# Side-chain changes in a nanobody designed against an HPt domain

The target was an HPt domain-containing protein from Geoalkalibacter.

Target sequence: MSSNTLPPPVDLTDLIEDLGSQKSVISSLIEQFNIDCPRYVRTLNEAICQKDGAKIEKTAHSMKSLLGIFQALQAYALAEEVEQRGRENKFEGIDALAVELNQEVERVQTYLARF

Starting nanobody, numbered sequentially rather than by an antibody scheme: QVQLVESGGGLVQAGDSLRLSCAASGRIIYIATMAWFRQAPGKEREFVAAINTFTGKTYYADSVRGRFTISKDNAKNTVNLRMNSLKSEDTAIYYCAAKMLGWGRNVPPEAVYNYWGQGTQVTVSS

The predicted pose of the binder on its target:
Amino acid sequence: MSSNTLPPPVDLTDLIEDLGSQKSVISSLIEQFNIDCPRYVRTLNEAICQKDGAKIEKTAHSMKSLLGIFQALQAYALAEEVEQRGRENKFEGIDALAVELNQEVERVQTYLARF
Amino acid sequence: QVQLVESGGGLVQAGDSLRLSCAASGRIIYIATMAWFRQAPGKEREFVAAINTFTGKTYYADSVRGRFTISKDNAKNTVNLRMNSLKSEDTAIYYCAAKMLGWGRNVPPEAVYNYWGQGTQVTVSS
């Protein structure tokens, strides 16, 4: 993965349009993301250790819901892959994929911190 | 996370009016748009009407514009579809759907509406 071709970790265009004049909601959404996403990452890592496919799928699905709010497409795509592997009980390489997902979530959090 | 329950369907005659309701519960603060879709026997599901829950802006399919009205009751967390001048072509299962904040042009199209109800039958006899 080349860093010099990487798009921004989020795109707030659709979120801003949805909110109209109520843009103050964005800070509340970021606050909730910063609470929920680290917790989901911890839950995901535990589920991977236990090879609990259903819990992997459920946790990844929850992460996708939050990532979609900010159009965090790179993190979203990684969470979608983790979700699929959980659904199919395919655990080979999933811990490396989860590390990649966590790194991208941290990039999202760093970017969102400027708001 | 979000549950949607439709009500108000039934059997009516052409020219009659009918009102559908969709009750939303759960994490509804993340809902940007509430919409109605419908599916007639042997046809694909089609868009009917939508309302943006933050701005109040409404959208209608051409086939229902002027006959159907979508509105939101904030106190009850419900969205209503008032259907006037019903035609036999309006016969379908009507589904309530919800789109989360921020979801749009860069997510796969099938993921745009994240939550769906079970549907309510509307039958318009001639």
């Amino acid at each position: 993965m080349s860093s010099n071709t990487l798009p921004p970790p989020v795109d707030l265009t659709d979120l801003i349009e949805d909110l109209g004049s109520q843009k103050s909601v964005i800070s509340s959404l970021i606050e909730q993301f910063n609470i929920d996403c680290p917790r989901y990452v911890r839950t995901l890592n535990e589920a991977i250790c236990q090879k609990d496919g259903a819990k992997i799928e459920k946790t990844a699905h929850s992460m996708k819901s939050l990532l979609g709010i900010f159009q965090a497409l790179q993190a979203y795509a990684l969470a979608e892959e983790v979700e699929q592997r959980g659904r199919e009980n395919k655990f080979e390489g999933i811990d490396a994929l989860a590390v990649e997902l966590n790194q991208e979530v941290e990039r999202v959090q760093t970017y969102l911190a400027r708001f | 996370q979000v549950q949607l329950v439709e009500s108000g369907g039934g059997l009516v005659q052409a020219g009659d009016s009918l009102r559908l309701s969709c009750a939303a519960s759960g994490r509804i603060i993340y809902i940007a748009t509430m919409a109605w879709f419908r599916q007639a026997p042997g046809k694909e599901r089609e868009f009917v009407a939508a309302i943006n829950t933050f701005t109040g802006k409404t959208y209608y399919a051409d086939s229902v514009r002027g006959r159907f009205t979508i509105s939101k009751d904030n106190a009850k967390n419900t969205v209503n579809l008032r259907m006037n001048s019903l035609k036999s072509e309006d016969t379908a299962i009507y589904y309530c759907a919800a789109k989360m904040l921020g979801w749009g042009r860069n997510v796969p199209p099938e993921a745009v509406y994240n939550y769906w109800g079970q549907g309510t039958q509307v039958t318009v006899s001639s």

All structures and effects on binding described here were predicted by computation, not observed in experiments.

## CDR2, CDR3 and the target's Asp14 to Val25 segment

The first mutant carried p.Arg105Lys in CDR3. The arginine lay against target Asp14, forming a salt bridge and a backbone hydrogen bond with it. The modelled interface was essentially as good as before, and the starting design remained the current lead. Lysine kept only the backbone bond, which suggested that the side-chain contacts contributed little.

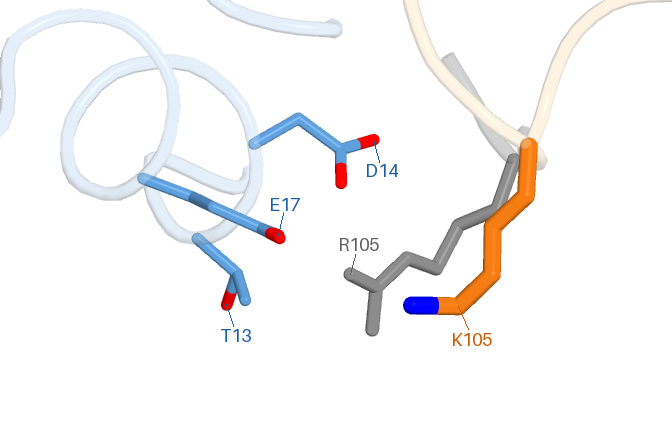
The p.Arg105Lys change near target Thr13, Asp14 and Glu17, with the old side chain in gray, the new one in orange and target residues in blue. Throughout, dashed lines are the polar contacts of just the one model drawn; the description keeps to bonds found in a majority of the models.

In CDR2, p.Phe54Tyr added a hydroxyl to a ring that rested on target Leu19, at a position whose backbone hydrogen-bonded to target Gln22. This mutant was predicted to bind better and became the current lead. Tyrosine kept both contacts and also pressed against target Gln22 and Val25. Elsewhere, binder Ile29 met target Leu29, while binder Lys99 lost its salt bridge to target Asp18. The broader packing probably outweighed that loss.

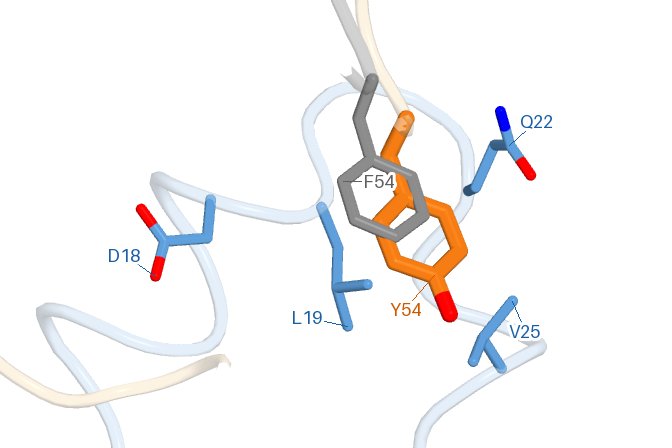
The p.Phe54Tyr change beside target Asp18, Leu19, Gln22 and Val25.

The double mutant p.Thr55Leu + p.Gly102Ala altered both loops. Binder Thr55 only grazed target Asp18, Leu19 and Gly20, whereas the backbone of binder Gly102 hydrogen-bonded to target Asp18 and Gln71. The modelled interface deteriorated sharply, and the pair was dropped. The nanobody could no longer be placed reliably on the target. An added methyl group may have disturbed the backbone bonds at position 102, but neither change was tested alone.

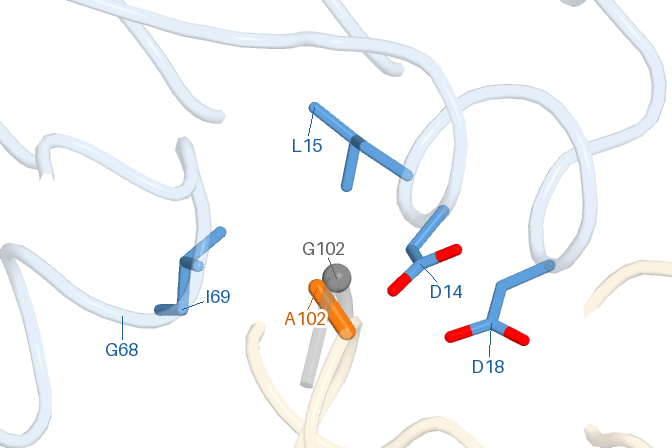
The p.Gly102Ala change among target Asp14, Leu15, Asp18, Gly68 and Ile69.

Next, p.Gly102Pro replaced only the glycine that linked target Asp18 and Gln71. It was predicted to be very harmful, and no dependable bound arrangement emerged. Proline lacks an amide hydrogen and restricts the backbone, either of which could have broken that link.

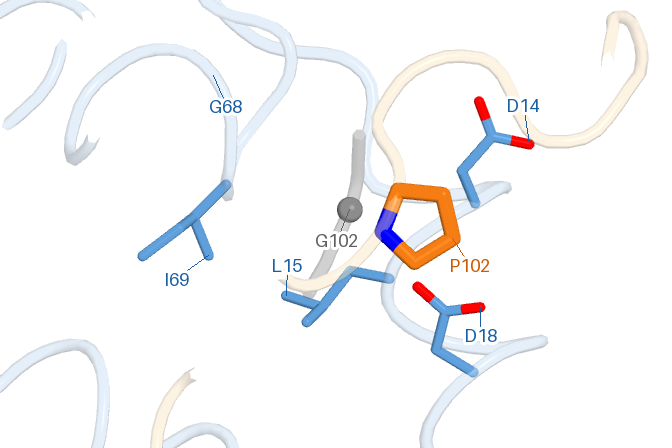
The p.Gly102Pro mutant laid onto the current lead's pose, near target Asp14, Leu15, Asp18, Gly68 and Ile69.

One position earlier, p.Leu101Glu put a carboxylate where leucine had nestled among target Leu15, Asp18, Leu19 and Leu29. The mutant was predicted to bind far worse. Its contacts could not be assigned with confidence, but burying a negative charge among leucines and beside an aspartate was likely to be costly.

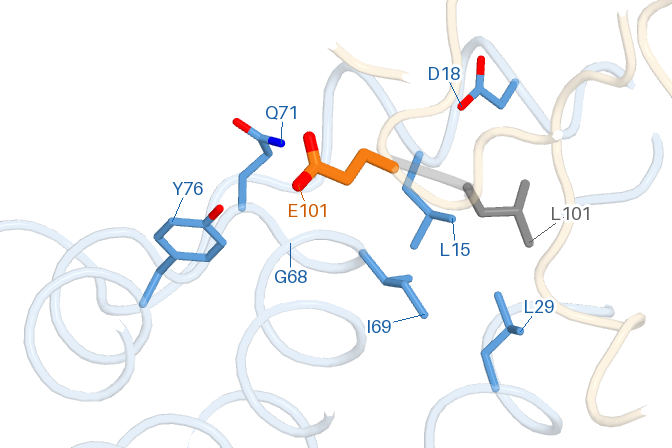
The p.Leu101Glu mutant superimposed on the current lead's pose, with target residues including Leu15, Asp18 and Leu29.

## CDR1, CDR2 and the target's Asp18 to Arg39 segment

The CDR1 change p.Ala32Asp replaced a small side chain that touched target Asp18. The modelled interface deteriorated, so alanine stayed. The new aspartate sat close to target Asp18, and repulsion between them was the likely cause. Binder Asn52 lost its hydrogen bond to that target residue's backbone, binder Leu101 lost contact with it too, and binder Tyr54 lost its backbone bond to target Gln22. New contacts from binder Arg27 to target Asp36, and from binder Ile29 and Tyr30 to target Gln32, apparently did not compensate.

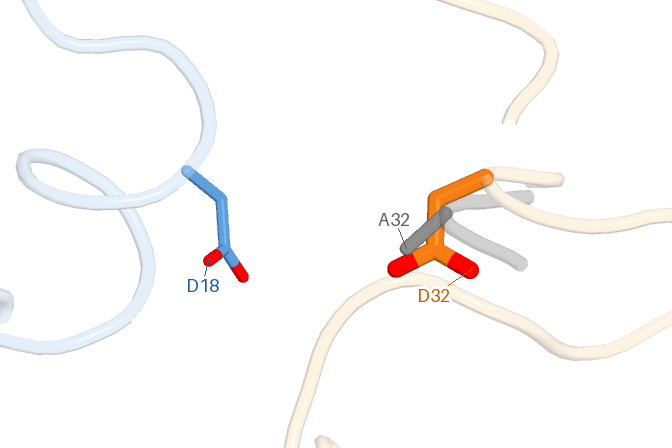
The p.Ala32Asp change next to target Asp18.

With p.Tyr54Leu, a branched aliphatic side chain replaced the CDR2 ring that covered target Leu19, Gln22 and Val25. Predicted binding was much worse, and the mutant's placement was uncertain. Hydrophobicity alone seemed insufficient here, perhaps because leucine lacked the reach and flat face of an aromatic ring.

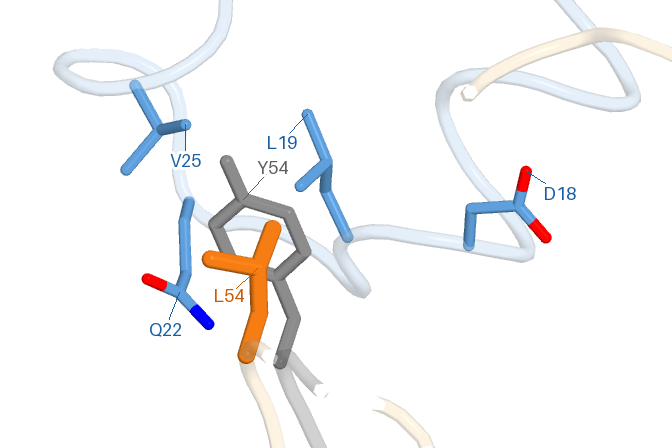
The p.Tyr54Leu change with target Asp18, Leu19, Gln22 and Val25.

In CDR1, p.Arg27Lys exchanged one positive residue for another. The arginine formed a salt bridge with target Asp36 while lying near the like charge of target Arg39. The change was predicted to be harmless, but offered no advantage and was not kept. Lysine reproduced both the attraction and the repulsion, which probably explained the tie.

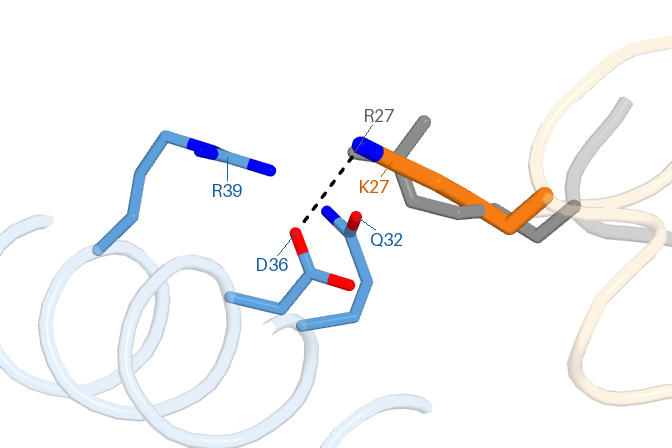
The p.Arg27Lys change near target Gln32, Asp36 and Arg39.

The mutant p.Tyr54Asn offered a short amide in place of the ring lying across target Leu19, Gln22 and Val25. The modelled interface deteriorated severely, leaving no trustworthy picture of the complex. Taken with the leucine result, this suggested that the patch favored a broad aromatic surface, which a small polar group could not supply.

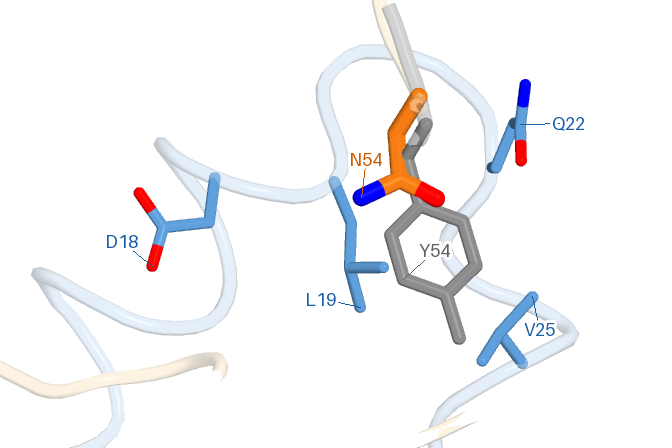
The p.Tyr54Asn change alongside target Asp18, Leu19, Gln22 and Val25.

## CDR3, CDR1 and the surface around target Ile69

The change p.Gly102Arg introduced a long, positive side chain where the binder's backbone bonded to target Asp18 and Gln71. This mutant was predicted to bind far worse, and no reliable binding mode was found. Although target aspartates lay nearby as possible partners, there was probably no room for arginine where the loop approached so closely.

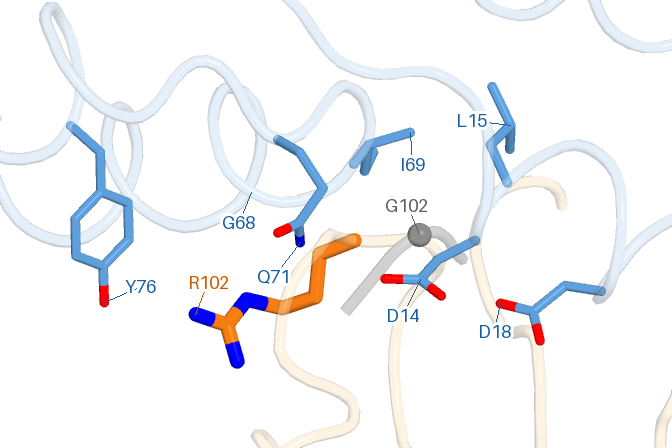
The p.Gly102Arg mutant overlaid on the current lead's pose, with target residues including Asp14, Asp18, Gly68 and Gln71.

An uncharged ring replaced the same glycine, between target Asp18 and Gln71, in p.Gly102Phe. The change was predicted to be highly harmful, and the bound geometry was left unresolved. Similar results from such different residues pointed to a need for glycine's small size or backbone freedom.

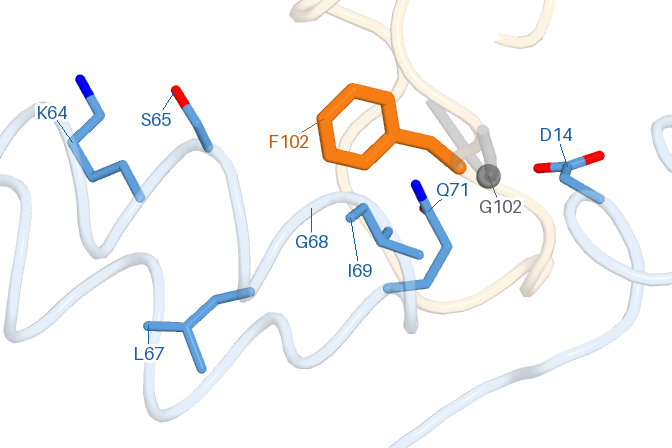
The p.Gly102Phe mutant laid onto the current lead's pose, with target residues including Ser65, Gly68, Ile69 and Gln71.

The mutant p.Tyr30Phe + p.Leu101Pro combined changes in CDR1 and CDR3. Binder Tyr30 lay against target Leu29, Gln32, Leu66 and Ile69 and hydrogen-bonded to target Asp36, while binder Leu101 contacted target Leu15, Asp18, Leu19 and Leu29. The modelled interface improved greatly, and both changes joined Tyr54 in the current lead.

Phenylalanine kept the ring's packing but gave up the hydrogen bond. Proline touched only target Leu29, and binder Ile29 gained contact with target Val25. These contacts did not explain so large a gain. Proline may have stiffened CDR3 in a suitable shape, or phenylalanine may have better matched its largely nonpolar surroundings, but neither change could be credited separately.

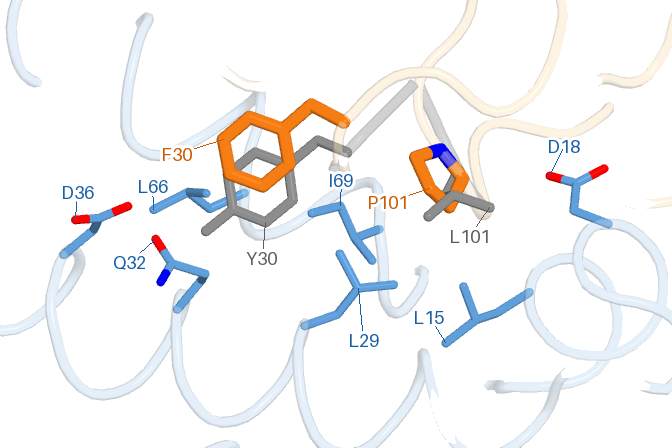
The p.Tyr30Phe + p.Leu101Pro changes with target Leu15, Asp18, Leu29, Gln32, Asp36, Leu66 and Ile69.

On this background came p.Arg27Asn + p.Gly102Phe. Binder Arg27, still near target Arg39, made a hydrogen bond to target Gln32 and a salt bridge to target Asp36, and binder Gly102 retained its backbone bonds to target Asp18 and Gln71. The pair was predicted to bind much worse and yielded no credible docked structure. Phenylalanine at 102 had been very harmful alone in the earlier prediction and was probably enough to explain this, leaving the effect of asparagine unknown.

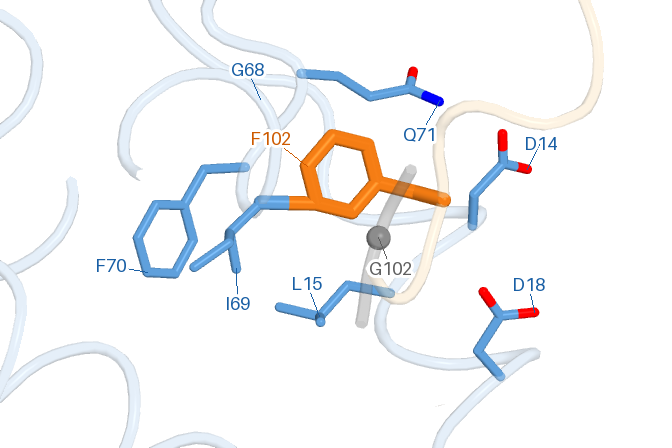
The p.Gly102Phe change among target residues including Asp18, Gly68, Ile69, Phe70 and Gln71.

In p.Pro101Asn, a flexible, polar residue replaced the proline that leaned on target Leu29. The modelled interface deteriorated drastically, and no new contacts could be trusted. Since leucine and proline had been accommodated while glutamate and asparagine had not, the site appeared to need a nonpolar residue. Lost rigidity may also have contributed.

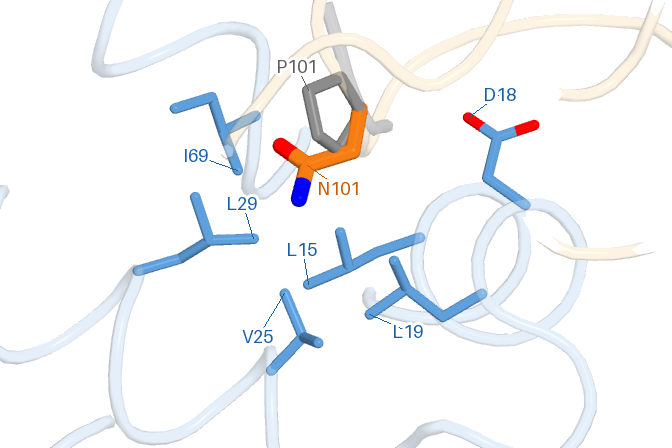
The p.Pro101Asn mutant superimposed on the current lead's pose, near target Leu15, Asp18, Leu19, Val25, Leu29 and Ile69.

## CDR3 and the target's Gln71 to Tyr76 segment

Farther along CDR3, p.Val107Pro altered a residue that only brushed target Gln71 and Tyr76. The change was predicted to be neutral, and the current lead kept its valine. Proline made no persistent contact with the target, and valine had presumably offered little to lose.

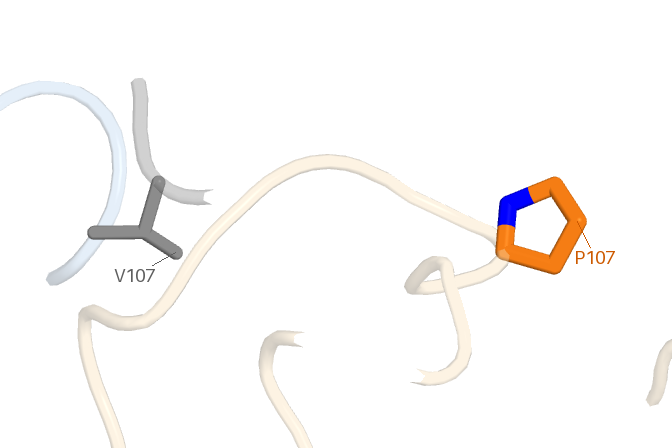
The p.Val107Pro change, with the earlier binder laid onto the mutant's pose and no target residue close enough to draw.

The change p.Val107Trp placed a large indole at the same position, where valine just reached target Gln71 and Tyr76. It was predicted to be helpful and was carried forward. Tryptophan spread over target Gly68, Gln71, Leu73 and Tyr76 and hydrogen-bonded to that tyrosine. Its size probably let it use a surface that neither valine nor proline could cover.

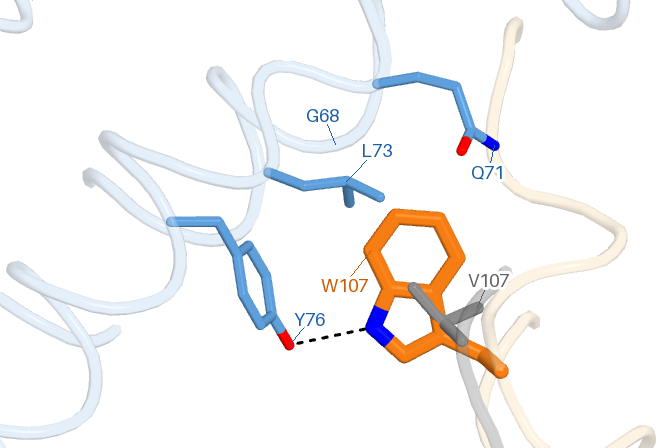
The p.Val107Trp change with target Gly68, Gln71, Leu73 and Tyr76.

## The interface as a whole

The best design carried p.Tyr30Phe + p.Phe54Tyr + p.Leu101Pro + p.Val107Trp. It was predicted to bind far better than the starting nanobody, and its interface was modelled with confidence.

Final sequence: QVQLVESGGGLVQAGDSLRLSCAASGRIIFIATMAWFRQAPGKEREFVAAINTYTGKTYYADSVRGRFTISKDNAKNTVNLRMNSLKSEDTAIYYCAAKMPGWGRNWPPEAVYNYWGQGTQVTVSS

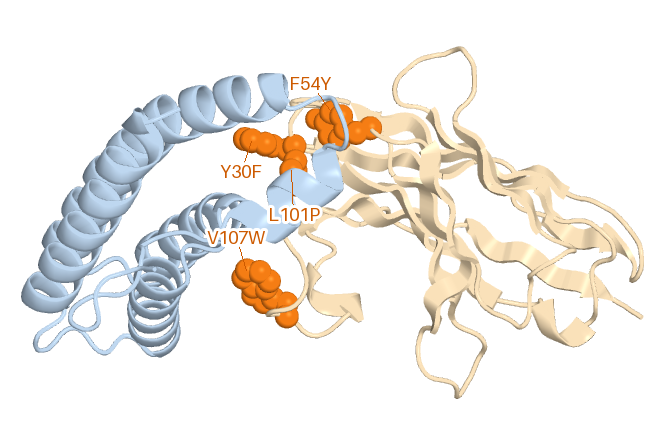
The whole final complex, with the target in pale blue, the binder in pale orange and side chains that differ from the start as orange spheres.

The predictions favored aromatic side chains on three target patches. Binder position 30 covered target Leu29, Leu66 and Ile69. Position 54, best as tyrosine, covered target Leu19, Gln22 and Val25. Tryptophan at 107 joined binder Trp103 around target Gly68 and Tyr76. Between these patches, the models favored glycine at binder position 102, bonding through its backbone to target Asp18 and Gln71, and a nonpolar residue at 101, with proline there and phenylalanine at 30 the best combination tried.

The binder's positive residues at 27 and 105, facing target Asp36 and Asp14 respectively, were less demanding, as lysine served about as well as arginine. The predictions argued against a negative charge at binder position 32 beside target Asp18, a polar or acidic residue at 101, loss of the aromatic ring at 54, and replacement of the glycine at 102.